# Reading the interface between a minibinder and SpaK

One glutamine on a strand of the target, the Vibrio surface presentation of antigens protein SpaK, offers a binder both a backbone to pair with and a side chain to lean against. Our 93-residue minibinder starts out using both. Every structure and outcome here is computed, with no binding measured.

Target sequence: MPPPIHSMNSQPVLNQELDTLISHFLVNIGLSPETLRDLHAENTLAIQIQGLPDVMLSRMNSGLWLWSQLPDLTNSKLMDYAAPVLSLIIPPLEGVEGGQVTLGLGDNGYELKALVSSQMLAEENGLETVFRGFSNKLALLQHELQLGG

Starting binder: STRKAFPIIDKNGIEIIVLAIVEETDDARVIYDTVVSEEKDANGNTVYKRLNVVVTKPYKKEGDKSEKPTIIKLDFSEITKAEYLTLLAEILN

Predicted structure:
Amino acid sequence: MPPPIHSMNSQPVLNQELDTLISHFLVNIGLSPETLRDLHAENTLAIQIQGLPDVMLSRMNSGLWLWSQLPDLTNSKLMDYAAPVLSLIIPPLEGVEGGQVTLGLGDNGYELKALVSSQMLAEENGLETVFRGFSNKLALLQHELQLGG
Amino acid sequence: STRKAFPIIDKNGIEIIVLAIVEETDDARVIYDTVVSEEKDANGNTVYKRLNVVVTKPYKKEGDKSEKPTIIKLDFSEITKAEYLTLLAEILN
Repeated sequence: MPPPIHSMNSQPVLNQELDTLISHFLVNIGLSPETLRDLHAENTLAIQIQGLPDVMLSRMNSGLWLWSQLPDLTNSKLMDYAAPVLSLIIPPLEGVEGGQVTLGLGDNGYELKALVSSQMLAEENGLETVFRGFSNKLALLQHELQLGG
Repeated sequence: STRKAFPIIDKNGIEIIVLAIVEETDDARVIYDTVVSEEKDANGNTVYKRLNVVVTKPYKKEGDKSEKPTIIKLDFSEITKAEYLTLLAEILN
């Protein structure tokens, strides 16, 4: 489940507008029209790229979330690597509402998450930009924490 | 299974060719997209790429309390010109 960080000031976006933005993103990564037809109106998509934790793309509360679970991350490991982790999450990421990605503890362990800003949702390639930045942060975090296998 | 091939325009305006194969299984609808492209690297050399996309859309089952997401698996590689031409011929046939 994606963690909510919804602000009351979040801009409402119609589900059809989100469907269009998601479809544009998926075309840009090479999905066929057959695949797009099957994915219309999905609430959550899991994007699997080799060597990276899965990146979830979830629509929630008229917003679009990128998030990833980090099941191998323990509190002791996080504390052991706190300085490099902070160096990765403190700098802002382009297109994230509020500026920074959030490393948080959810019901099922640690997760990295970001709400895509309303400005980026209005841009033709905005979702791709945020997805690439989020995925890069995730890869660096995985490396610094020596997660995965 | 259903086999279809499409030209599409990627984010850079480059036309690419996509082969889609659709399979229905007991547990999921599975779509296999094979994408091939011809590009120029920073030195002007031609490079050939393949992207395999596997989309798994689980069927909903009565009594299943969890919502299983659709999974999009991306697997890409650089390929030789000979491999590119073979794949292109398969896609267009």

The binder's fifth strand pairs with that glutamine, target Gln48, and with target Ala46. Its other strands cover the target stretch from Ile29 to Asp38, which runs from hydrophobic to acidic. All mutations are in the binder, and each mutant is compared with its parent, the best design so far.

## The acidic helix and the paired strand

Q: Suppose we are considering ordering Arg29Gln. Should it bind better or worse than the parent?

A: Neither; predicted binding is about the same, and the parent stays. On the binder's third strand, Arg29 forms salt bridges with target Glu34 and Asp38, whereas neutral glutamine only grazes Asp38. New contacts elsewhere, including binder Ile72 against target Leu26, may offset the loss.

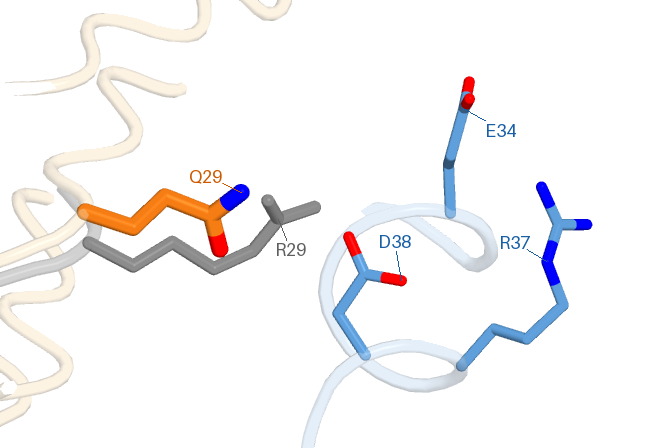
Arg29Gln, with the old side chain in gray, the new in orange, and target Glu34, Arg37 and Asp38 in blue. Each close-up shows one of several predicted models, with close polar atoms joined by dashes; the discussion ignores those that don't recur across predictions.

Q: Does Lys11Glu + Leu74Lys show enhanced affinity over the parent?

A: No, predicted affinity is greatly diminished, and no reliable binding arrangement emerges. In the parent, loop residue Lys11 pairs with target Glu128, while fifth-strand Leu74 nestles against target Ile29 and Ile49. Placing a charge between those isoleucines is probably costly, though the loop's charge reversal could contribute.

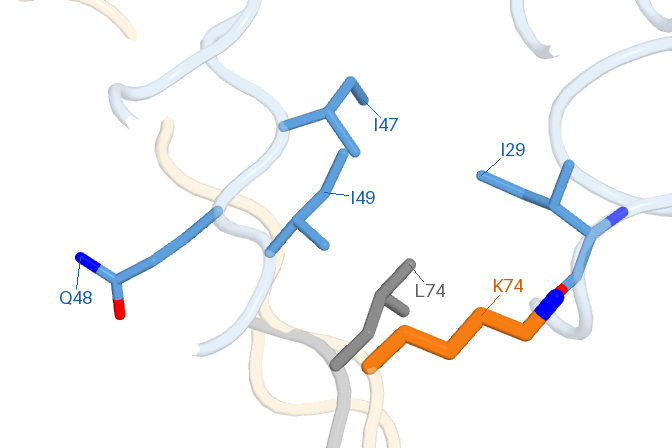
Leu74Lys beside target Ile29, Ile47, Gln48 and Ile49.

Q: What is the verdict on Asp10Glu + Asp33Leu + Leu74Ala?

A: Strongly detrimental in the prediction, which leaves the complex uncertain. Binder Asp10, on the first strand, only brushes target Asn28, but third-strand Asp33 hydrogen-bonds to target Ser32 and Thr35. Leucine's side chain cannot make those bonds, and alanine at binder position 74 offers the target isoleucines less surface. We cannot apportion the blame.

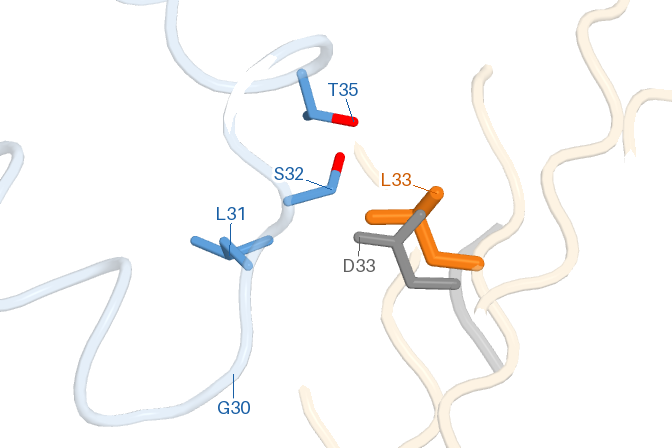
Asp33Leu beside target Gly30, Leu31, Ser32 and Thr35.

## The glycine loop and its hydrophobic neighbours

Q: Would you expect Asp33Arg + Val35Ile + Phe76Tyr to bind less or more avidly than the parent?

A: More avidly, as modelled, and all three mutations carry forward. Binder Arg33 gives up aspartate's hydrogen bonds but still rests on target Ser32, and Ile35, on the same strand, touches target Gly30 less than valine does.

On the fifth strand, Phe76 has no lasting contact, whereas tyrosine, with its added hydroxyl, hydrogen-bonds to the backbone of target Ile29 and lies against target Ile49. Strand pairing also extends, joining binder Leu74 to target Gln50. Tyrosine is a tempting explanation, but it is not tested alone.

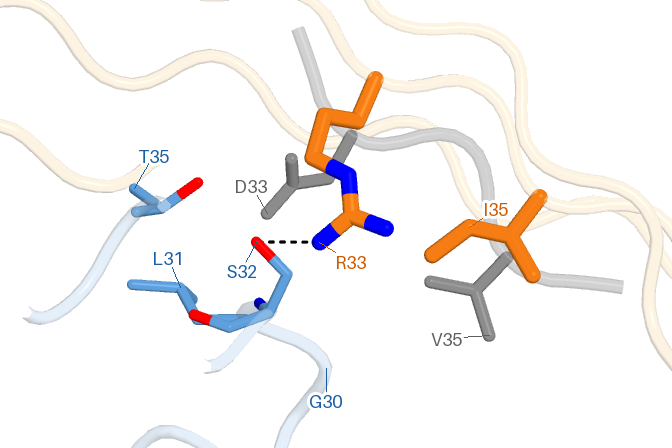
Asp33Arg + Val35Ile facing target Gly30, Leu31, Ser32 and Thr35.

Q: If we order Ile72Met + Leu74Ala, should we expect better or worse binding?

A: Far worse; predicted binding drops, with no convincing placement on the target. In the parent, fifth-strand Ile72 meets target Leu26, Leu31 and Ile47, and Leu74 covers target Ile29 and Ile49. A flexible methionine and a small alanine plausibly fill this hydrophobic patch less well.

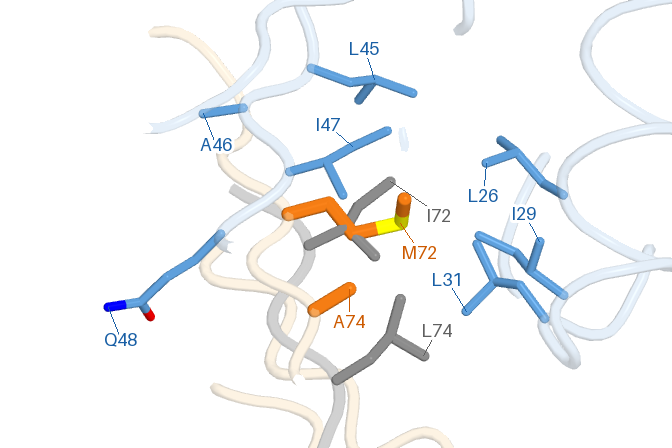
Ile72Met + Leu74Ala among target Leu26, Ile29, Leu31 and Ile47.

Q: Does Arg33Lys + Ile35Val enhance affinity?

A: No, computed affinity is sharply diminished. Lysine trades arginine's contact with target Ser32 for a hydrogen bond to the backbone of target Gly30, which valine, like isoleucine, only skims. Farther off, binder Asp75 leaves target Gln50 and binder Tyr76 leaves target Ile49, suggesting that conservative swaps can disturb the fit elsewhere.

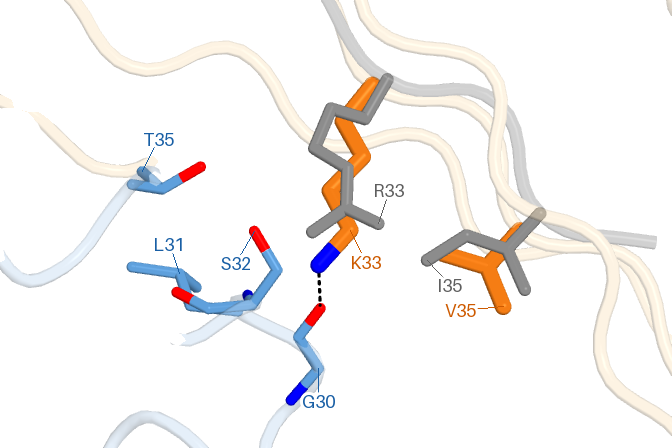
Arg33Lys + Ile35Val near target Gly30, Leu31, Ser32 and Thr35.

Q: Your verdict on Leu51Phe + Lys73Arg?

A: Highly detrimental, by prediction. On the fourth strand, Leu51 sits against target Gly30, while the bulkier phenylalanine meets target Ile29 instead. Arginine keeps lysine's contact with target Gln48. Binder Leu74 and Asp75 both lose hold of target Gln50, so the pair may loosen that end of the strand pairing.

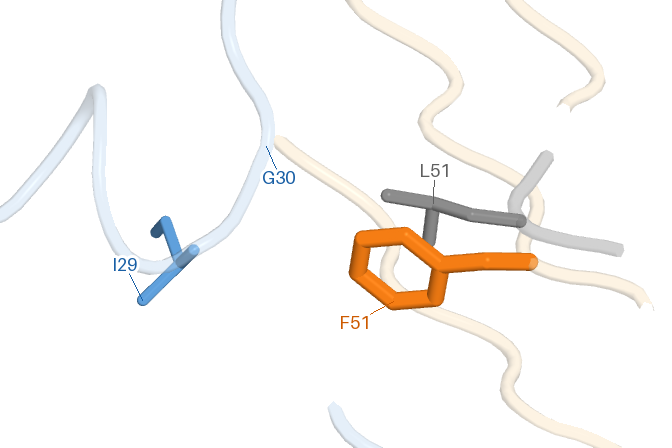
Leu51Phe next to target Ile29 and Gly30.

Q: Can you tell whether Arg29Gln + Ile71Trp + Tyr76Phe binds less or more avidly?

A: Much less avidly, we predict, and its position on the target is unresolved. Glutamine cannot keep arginine's salt bridge to target Asp38, tryptophan puts a large ring where fifth-strand Ile71 meets target Gln48, and phenylalanine lacks a hydroxyl for the backbone of target Ile29. Arg29Gln alone is neutral in the starting design, which casts suspicion on the other two, although the parent now differs.

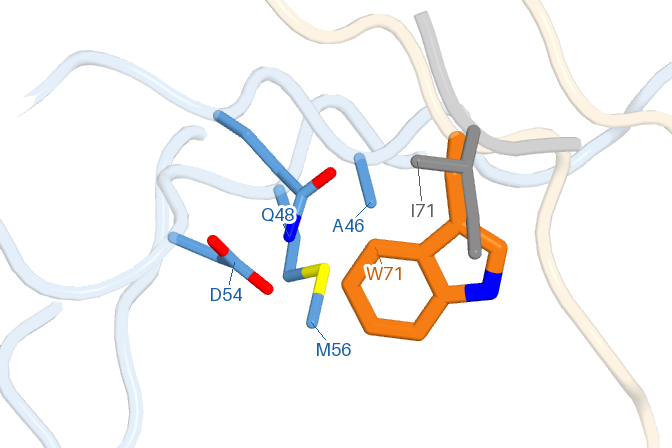
Ile71Trp with target Ala46, Gln48, Asp54 and Met56.

## The margins and the serine before the helix

Q: Before ordering Ile16Lys, would you bet on better or worse binding?

A: Much worse; modelled binding falls steeply. Neither residue at this second-strand position keeps contact with the target, so direct contacts do not explain it. Lysine might disturb the binder's own packing, and binder Leu74 and Asp75 again release target Gln50.

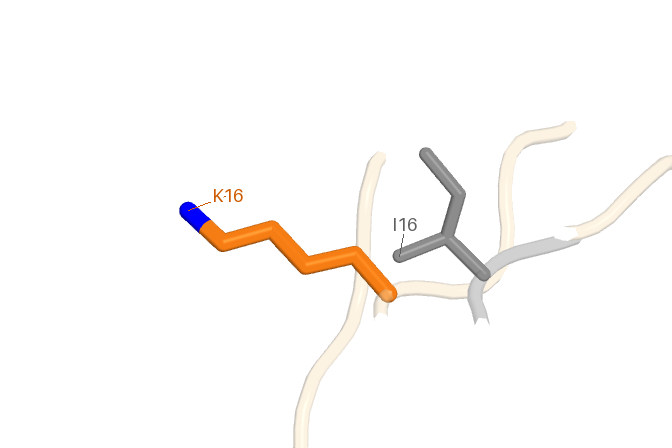
Ile16Lys, with no target residue near enough to draw.

Q: Does Arg33Asp + Ser66Lys show enhanced affinity?

A: Yes, predicted affinity is enhanced, and this becomes the parent. Where arginine simply leans on target Ser32, the restored aspartate hydrogen-bonds to target Ser32 and Thr35, whose hydroxyls suit a carboxylate. In a binder loop, Lys66 just reaches target Asn108, where serine has no regular partner. Neither mutation is isolated, but the earlier gain may well have come despite Arg33.

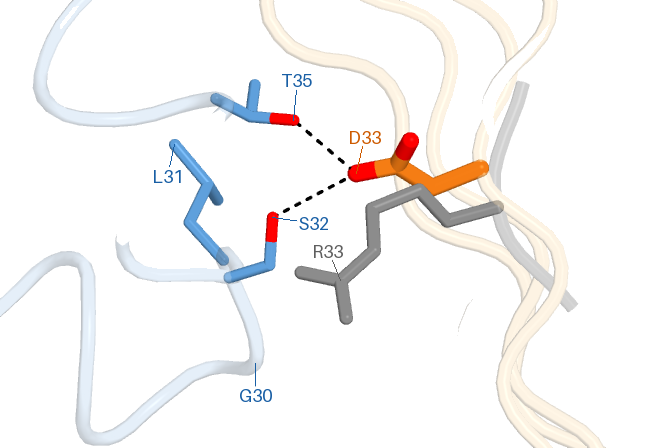
Arg33Asp opposite target Gly30, Leu31, Ser32 and Thr35.

Q: And the verdict on Arg3His?

A: Detrimental, as computed. Neither side chain at this first-strand position engages the target steadily, yet binder Ile8 loses target Pro33 and binder Leu74 loses its bond to target Gln50. Less positive charge near target Glu34 could matter, but the contacts leave the cause open.

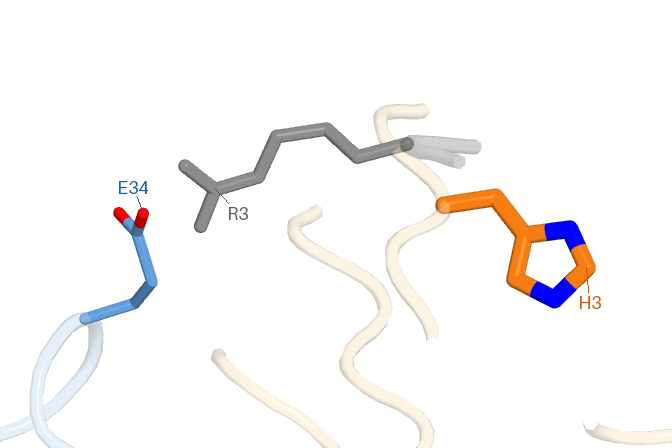
Arg3His with target Glu34.

## The fifth strand and the helix beyond it

Q: Does Val53Ser + Leu74Arg + Tyr76Met bind less or more avidly than the parent?

A: Far less avidly in the prediction, which yields no trustworthy complex. The parent's fourth-strand Val53 touches target Leu31, and its Leu74 and Tyr76 engage target Ile29 and Ile49. Polar serine and charged arginine probably suit this oily surface poorly, and methionine cannot replace tyrosine's hydroxyl.

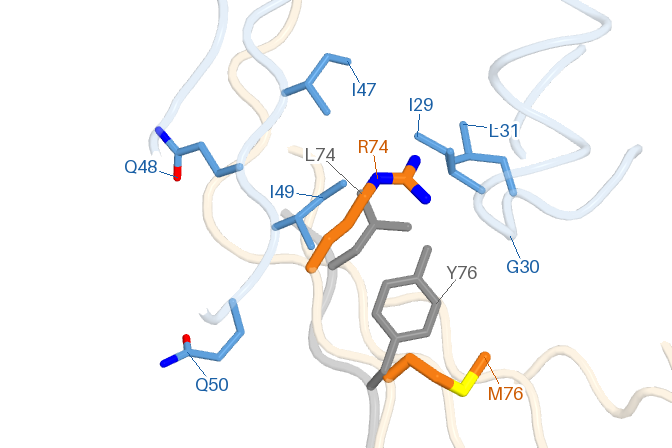
Leu74Arg + Tyr76Met, overlaid on the parent's pose, near target Ile29, Leu31 and Ile49.

Q: Is Leu74Ser + Tyr76Lys a better or worse candidate to order?

A: Far worse; expected binding drops, again without a dependable placement. Binder Val53 is intact this time, so changing the two fifth-strand residues is enough to do harm. Presumably a small polar group and a charge cannot cover target Ile29 and Ile49 as leucine and tyrosine do.

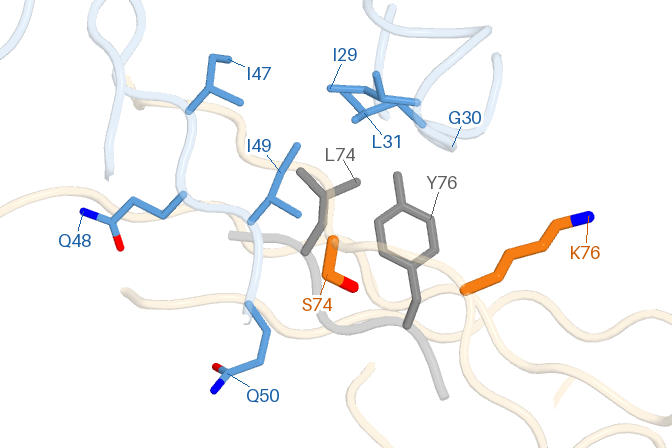
Leu74Ser + Tyr76Lys, overlaid on the parent's pose, near target Ile29, Ile49 and Gln50.

Q: Does Tyr84Phe enhance affinity over the parent?

A: No, predicted affinity is comparable, and the parent stays. This position lies in the binder's helix, where neither ring has a lasting target contact, so the hydroxyl appears dispensable here.

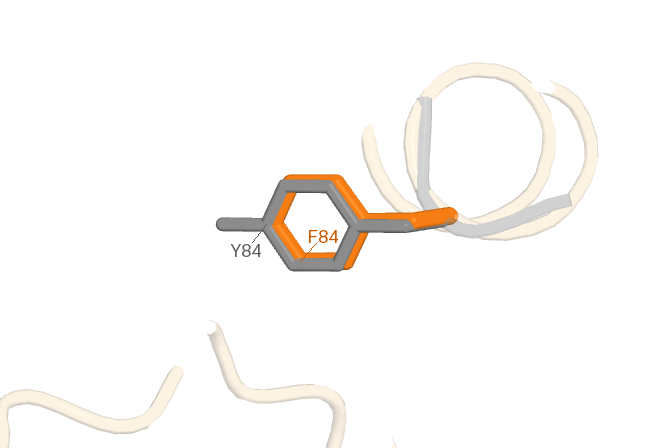
Tyr84Phe, with no target residue within drawing distance.

## Across from the acidic helix

Q: What verdict would you give Arg29Lys?

A: Strongly detrimental, according to the prediction. Lysine preserves arginine's salt bridge to target Asp38, so local contacts do not explain the drop, especially as glutamine is tolerated in the starting design. The losses are distant: binder Pro69, Ile71 and Leu74 part from target Met56, Ala46 and Gln50, respectively.

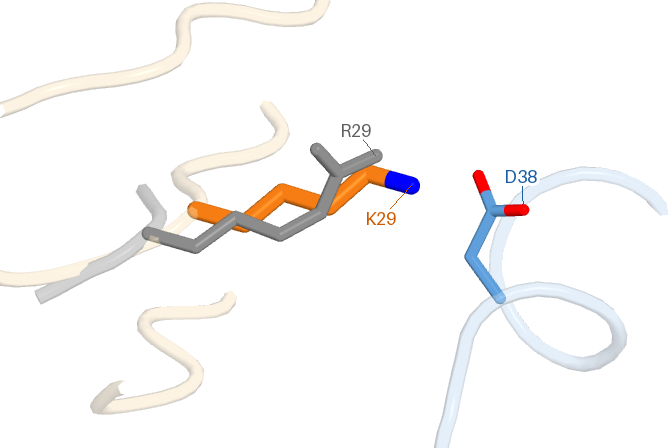
Arg29Lys facing target Asp38.

Q: May I ask whether Ala20His binds less or more avidly?

A: More avidly, as modelled, and the mutation is kept. Alanine on the second strand makes no steady contact, whereas histidine lies against target Glu34 and Thr35 and hydrogen-bonds to the threonine. A larger, polar ring seems to fill unused space beside this polar helix. Binder Lys57 also gains a salt bridge to target Asp38, while binder Val55 loses target Thr35.

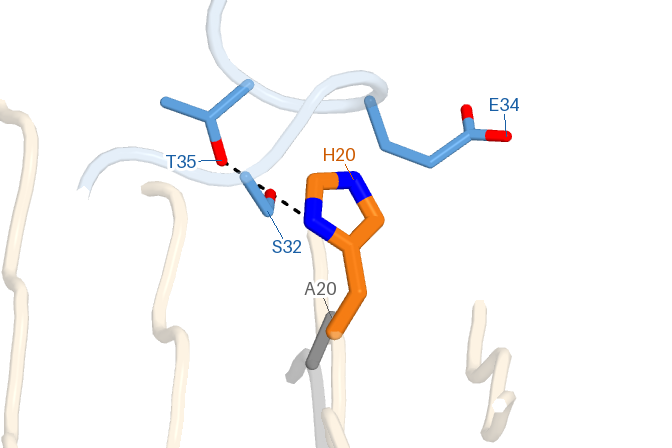
Ala20His beside target Ser32, Glu34 and Thr35.

## The whole interface

The best design carries Ala20His + Val35Ile + Ser66Lys + Phe76Tyr, with aspartate back at position 33. It is predicted to bind far better than the start, through a confidently modelled interface.

Final binder: STRKAFPIIDKNGIEIIVLHIVEETDDARVIYDTIVSEEKDANGNTVYKRLNVVVTKPYKKEGDKKEKPTIIKLDYSEITKAEYLTLLAEILN

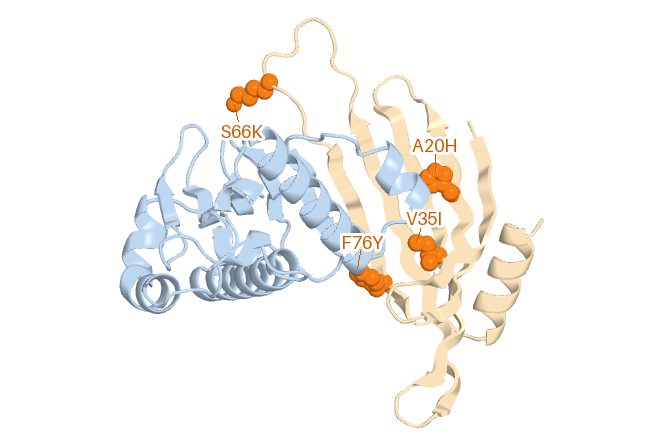
The final complex, with the target pale blue, the binder pale orange, and side chains that differ from the start as orange spheres.

So what does SpaK want? The predictions favor a binder strand whose Thr70, Ile72 and Leu74 pair with the backbone of target Ala46, Gln48 and Gln50. They favor branched hydrophobic side chains at binder positions 53, 72 and 74, covering target Ile29, Leu31, Ile47 and Ile49, and a tyrosine at 76 that both packs and hydrogen-bonds, although this evidence comes from combined mutations.

Toward the target's helix, they favor polar partners: binder His20, the only gain isolated by a single mutation, and binder Asp33 for target Ser32 and Thr35, with arginine preferred over lysine at binder position 29. They disfavor mutants with small or charged residues at binder position 74, and they warn against assuming that a conservative swap, or a change away from the contacts such as Ile16Lys or Arg3His, comes free.